The starting design is a 72-residue minibinder that lays its second helix across a BS_ykrK family protein from Apilactobacillus, with its first helix and long acidic tail also making contact.

Target sequence: MNSKYTKWQDQMKEVTLPKWEELPKFDLYMDQLVAVVNEAIGPLGMDTVTKSMVNNYVKNKATFAPVKKKYQTVHVADIIIISLLKPVFSIKDIRRGIDEITKQQFPKQAYDEFIEMLVQKLHHIADGKSVANNDSEIEQLLSSIADTIVNRLIANEIFEDMIYE

Starting binder: MTKKERLKLGKKVFRALTAIAKAIVDELKAAGVDEDLTNNIDDFLSYAILRTYNDISNVDGDFNVDDEDDDD

In silico complex, binder last:
């Protein structure tokens, strides 16, 4: 029986995340920044971003410092990316990854490609998984956890290959 | 350099770079460069400017928004 999980899959079929062009083009104060980010990531069930978290990201150089207490499109994009990846990677590693990718691509391009890829994968969660008919809920959970570990290891190895000696 | 001095320098550099970036974008528009390419360059310049500002103002990871004065 698939109750909550199946309904969640149906919700993911229609989920969206803002592309760069859909992010605010004007400078934002902290309250506005937090509201924009939480509106974007809320449908995915991500942890709510707080003012304290944003200040911590700036202190730890996970994102850039604001100018005259105002935040720009790049900050919104950074914090969305941090929020999406934080459950899997440290904020230090997330910043390092963003920096390495943006050495090779324009920031807008890199952001849009990742968002599009993520959203497409979310829309097709049910399509990519043939339920092995007798898999228990526990077996499905363990398989998903194992896939998560393997995919994290793969991503880390690919990233290390991008960094030369 | 003190923290306050770095913040002041960062703001001055930010303003200078922003003025230069505007001039560059205006030249691209005047030359008839493709709008999508011009916008991508504008976004890249904004990114580079913020990185430069951060490197000056937050060099030691000691930036505190409460220390920032906005009375220019």

Binder residues Y47, L50, R51 and N54 gather around target F64, while the tail runs past target P66 to K69. All structures and binding outcomes here are computational estimates, and none has been measured.

## Step 1: N58G

Binder loop residue N58 hydrogen-bonds to the backbone of target V58 and, through its own backbone, to target K61. What does N58G do?

It is predicted to destabilize the complex, and the variant cannot be placed reliably. Glycine may leave this loop too flexible. The start remains the running best.

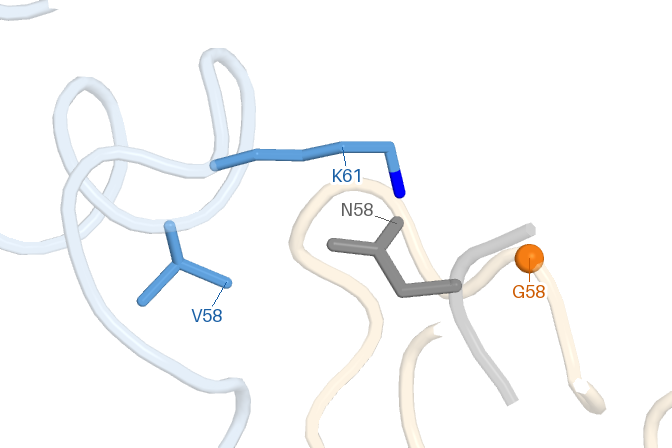
N58G beside target V58 and K61, with the old side chain gray, the new one orange and target residues blue. Here and below, any dashes link polar atoms that lie close in one sampled model; the description keeps to bonds found in a majority of the models.

## Step 2: F44W

On the binder's second helix, F44 rests against target F106. What comes of enlarging the ring with F44W?

Predicted binding is about the same, so the swap is set aside. Tryptophan reaches target P107 as well as F106, but the added contact seems to bring little.

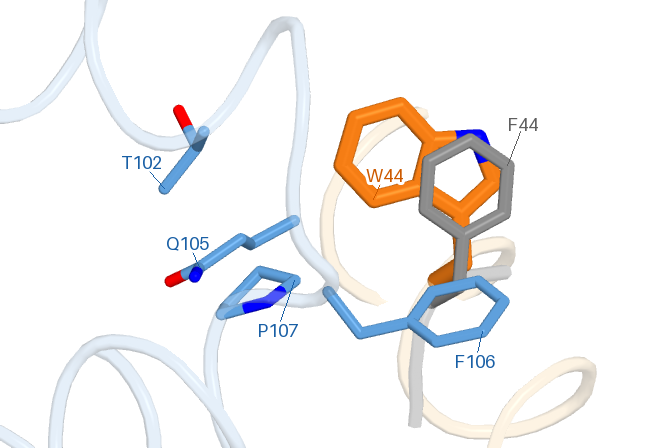
F44W beside target T102, Q105, F106 and P107.

## Step 3: E68P

In the binder's tail, E68 lies against target K68 and K69 and hydrogen-bonds to their backbone. How does E68P fare?

It is a poorer predicted binder, with an uncertain placement. Proline has no charge or backbone NH and restricts the chain's shape, any of which could unsettle the tail beside these lysines.

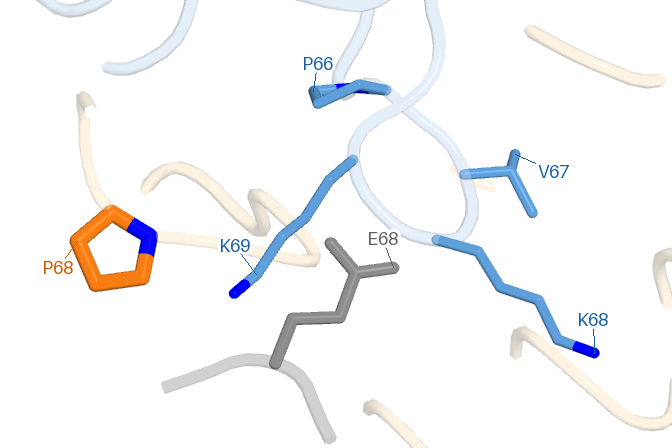
E68P laid onto the earlier design's pose, with target P66, V67, K68 and K69.

## Step 4: L50F

Binder L50, on the second helix, sits among target F64, Q72, V74 and H75. Does L50F change anything?

Predicted stability holds level, and leucine stays. Phenylalanine keeps the same neighbors, suggesting room for either hydrophobic shape. Elsewhere, binder L37 and I41 meet target F106, and binder D43 hydrogen-bonds to target W20, without evident benefit.

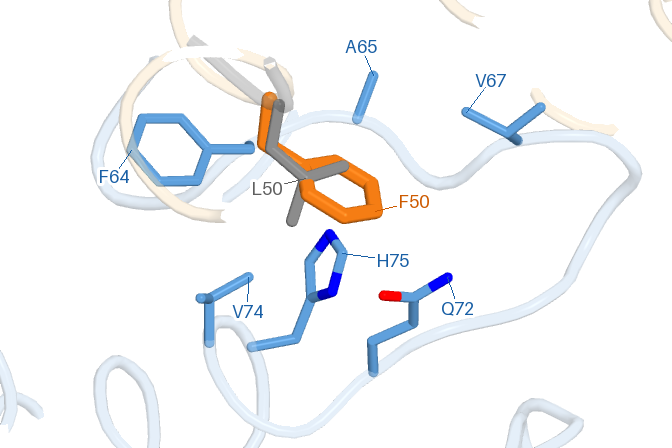
L50F among target F64, Q72, V74 and H75.

## Step 5: F14S

From the binder's first helix, F14 leans on target V67. What happens with F14S?

The swap is predicted to impair binding, and no dependable arrangement emerges. Small, polar serine probably cannot cover the valine as a ring does.

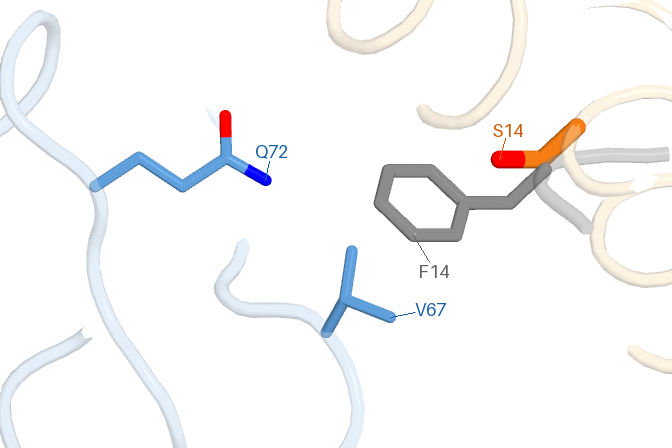
F14S beside target V67 and Q72.

## Step 6: F14H

And what if that same phenylalanine against target V67 becomes histidine, in F14H?

This is a comparable predicted binder to the start, which remains the running best. Histidine keeps the V67 contact. Taken with serine, this suggests that a ring's size and flat face matter more here than strong hydrophobicity.

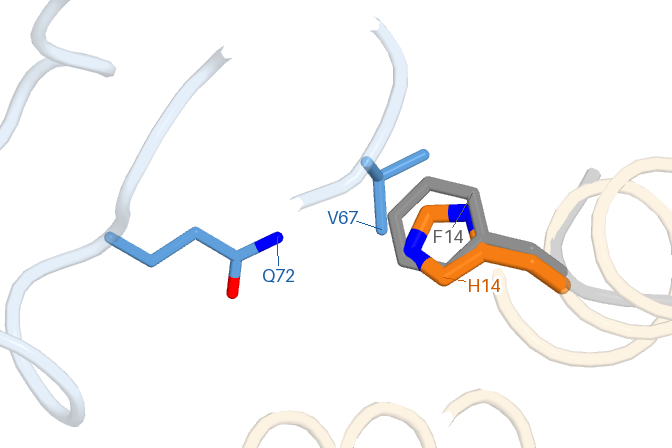
F14H beside target V67 and Q72.

## Step 7: D72N

The binder's last residue, D72, only grazes target K68. What follows when D72N neutralizes its side chain?

Predicted binding hardly moves, and the swap is not kept. Asparagine finds no lasting partner, so the tip of the tail probably contributes little.

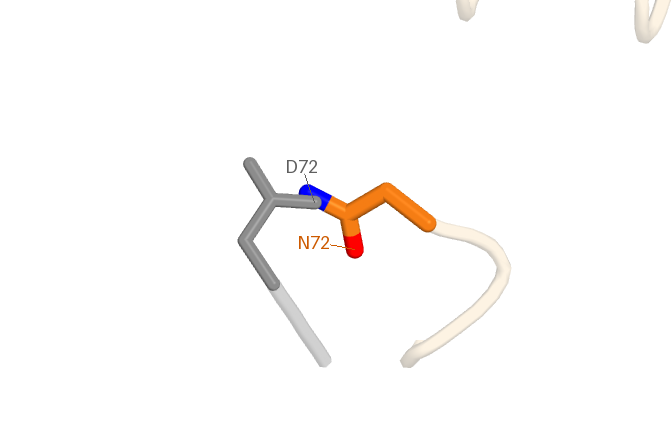
D72N with the old binder laid onto the new pose and no target residue near enough to draw.

## Step 8: N58F

Return to binder N58, with its hydrogen bonds to target V58 and K61. Where does N58F land?

It is predicted to bind about as well as the start, which stays in place. Those bonds disappear, as does the one from binder Y53 to target P66, but the ring meets target A65 and binder D60 forms a salt bridge with target K61. These contacts may compensate in a way that glycine cannot.

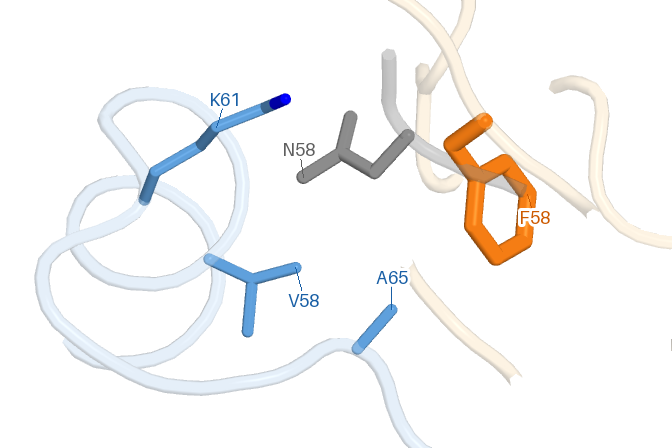
N58F beside target V58, K61 and A65.

## Step 9: D43A

Binder D43, on the second helix, makes only glancing contact with target W20 and K108. What would you expect from D43A?

It is predicted to stabilize the complex greatly and becomes the running best. Alanine settles against both residues. Binder L37 now meets target F106, binder N39 meets target K108, and binder N40 hydrogen-bonds to the backbone of target Q109, although binder Y47 and Y53 lose hydrogen bonds. A carboxylate is costly to bury against tryptophan, so a methyl group probably lets this end of the helix sit closer.

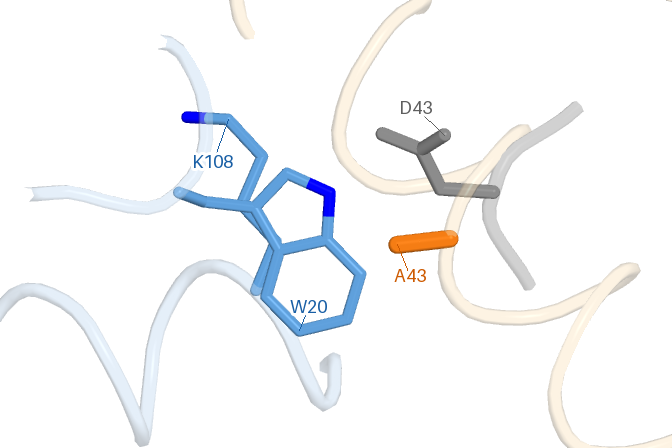
D43A beside target W20 and K108.

## Step 10: G61I

Binder loop residue G61 has no persistent contact with the target. With D43A in place, does G61I matter?

It is predicted to impair binding. Isoleucine finds no partner either, while binder F63 leaves target V58 and binder N39 gains a hydrogen bond to target E21. The loop may need a bend that glycine adopts more easily than a branched residue.

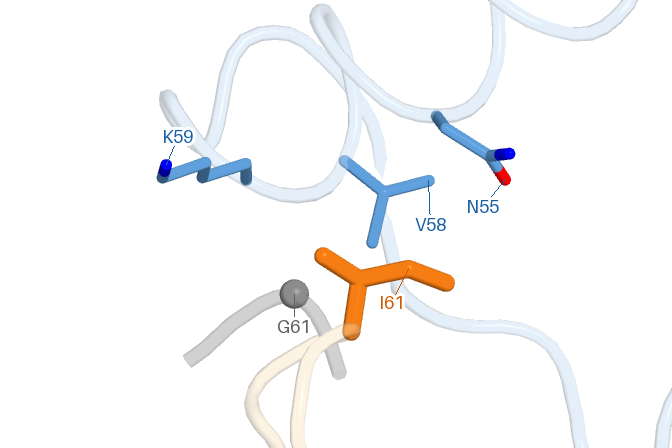
G61I with target N55, V58 and K59.

## Step 11: I41Y

In the running best, I41 on the second helix touches target F106. What does an aromatic ring do here, in I41Y?

Predicted affinity is essentially unchanged, so isoleucine stays. Tyrosine also lies against F106, while binder N40 loses its bond to target Q109. Either side chain seems adequate for this surface.

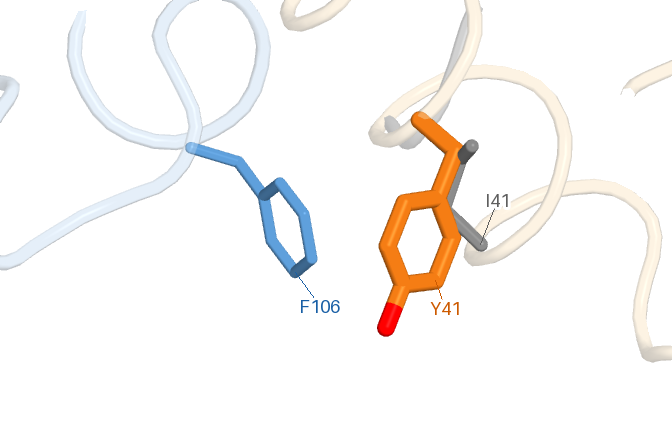
I41Y beside target F106.

## Step 12: N54L

Near the end of the second helix, binder N54 sits against target F64. How does the hydrophobic swap N54L turn out?

It gives a far poorer predicted binder. Leucine scarcely reaches F64, and the bond from binder N40 to target Q109 goes, along with the contact between binder Y47 and target W20. A new salt bridge from binder D36 to target K108 does not compensate. Leucine's shape and lack of polarity probably suit this site badly, despite the aromatic neighbor.

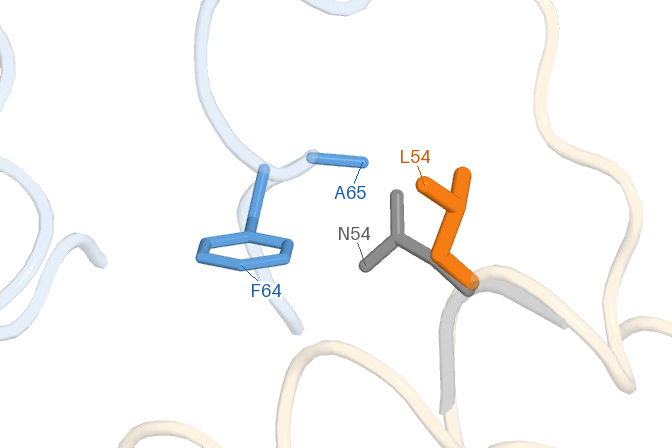
N54L beside target F64 and A65.

## Step 13: F44G

Binder F44 now contacts target F106 and P107. What happens when F44G removes its side chain?

The swap is predicted to improve binding and joins D43A in the running best. Glycine only brushes P107, but binder Y47 regains its hydrogen bond to target R95 while leaving target W20 and D78. Binder Y53 again touches target A65 and bonds to the backbone of target P66.

Glycine usually weakens a helix, but here losing the ring may let the helix reseat. Tryptophan, tried before D43A, retains the bulk and would offer no such freedom.

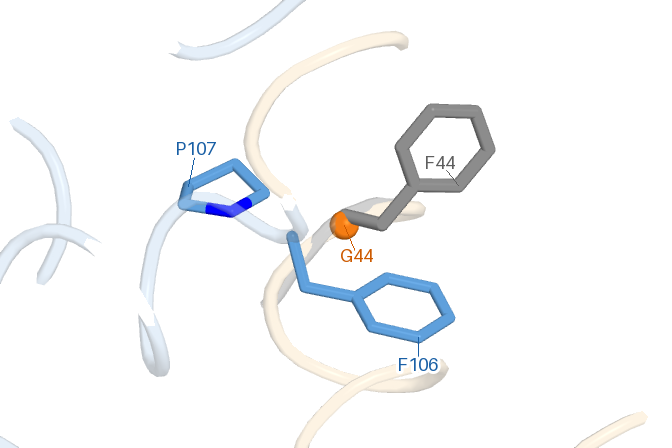
F44G beside target F106 and P107.

## Step 14: V65Q

In the tail, binder V65 rests on target K69. What is the effect of V65Q?

The predicted complex is about as stable as before, and valine is retained. Glutamine keeps K69, touches target P66 and hydrogen-bonds to target Y71. However, binder E68 no longer packs against K69 and binder D70 loses its salt bridge there, so gains and losses may cancel.

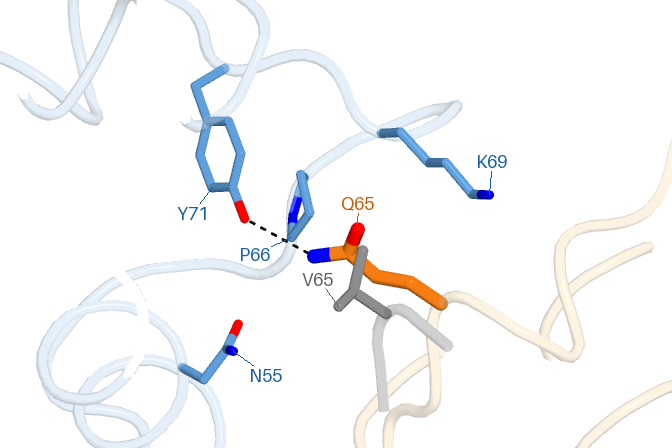
V65Q among target N55, P66, K69 and Y71.

## Step 15: N54D

Binder N54 now touches target F64 and hydrogen-bonds to the backbone of target A65. What does a negative charge bring, in N54D?

The result is a better predicted binder and the new running best. Aspartate preserves both contacts and adds a salt bridge to target K61, although binder E68 and D70 give up contacts with target K69. Unlike leucine, it closely matches asparagine in shape and stays polar, which likely lets it add the charge without disturbing the local fit.

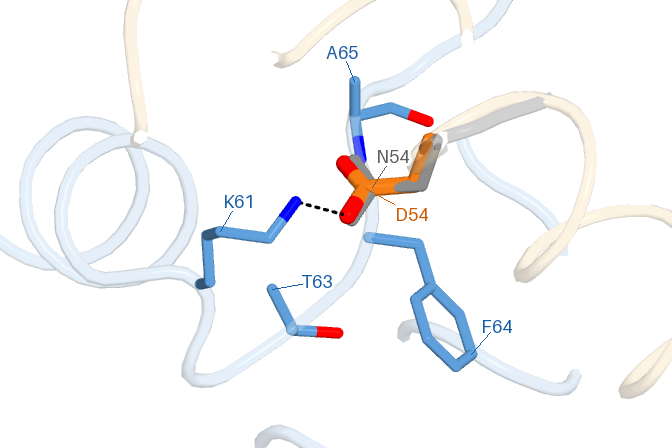
N54D beside target K61, T63, F64 and A65.

## Step 16: D54E

Binder D54 engages target K61, F64 and A65. What if D54E carries the same charge one carbon farther out?

This is predicted to destabilize the complex severely, so aspartate stays. Glutamate holds F64 and A65 but loses the K61 salt bridge, and binder Y53 and N58 lose their bonds to the backbone of target P66 and V58, respectively. The extra length probably misplaces the charge and displaces its neighbors.

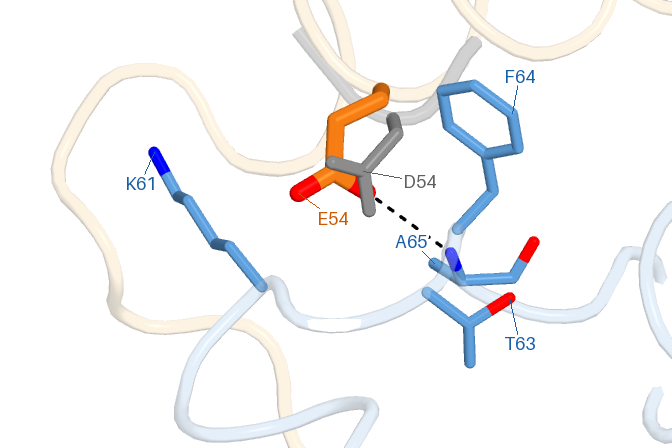
D54E beside target K61, T63, F64 and A65.

## What this target wants

The overall best design carries D43A, F44G and N54D, and is a far better predicted binder than the start.

Final binder: MTKKERLKLGKKVFRALTAIAKAIVDELKAAGVDEDLTNNIDAGLSYAILRTYDDISNVDGDFNVDDEDDDD

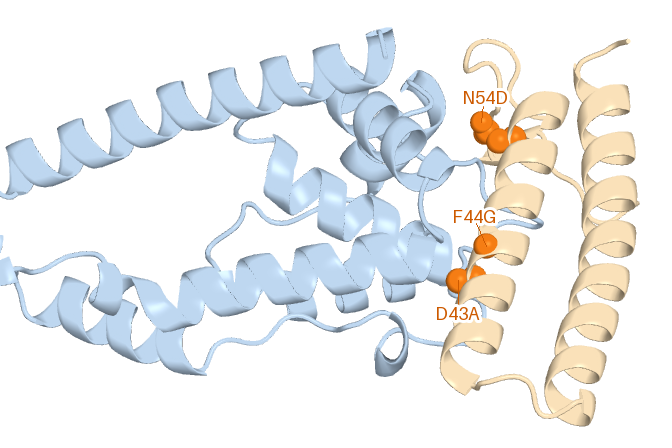
The final complex, with the target pale blue, the binder pale orange and side chains that differ from the start as orange spheres.

The predictions favor a helix centered on target F64. Around it lie binder Y47, which also hydrogen-bonds to target R95 and D99, binder R51, which pairs with target D99, and leucine or phenylalanine at binder position 50. Binder Y53 and F63 cover the target loop from A65 to V67. The case for Y47, R51, Y53 and F63 rests on modelled contacts alone, since none is varied.

Along the binder helix, the predictions favor alanine at 43 against target W20, glycine at 44 alongside that alanine, and a short acidic side chain at 54 facing target K61. Elsewhere in the binder, they favor a ring at 14, asparagine or phenylalanine at 58, glycine at 61 and glutamate at 68.

They argue most strongly against aspartate at 43 and leucine or glutamate at 54, and also against serine at 14, glycine at 58, isoleucine at 61 and proline at 68. Larger aromatic side chains at 41, 44 and 50 bring no predicted gain, so this surface appears to reward a close fit more than added bulk.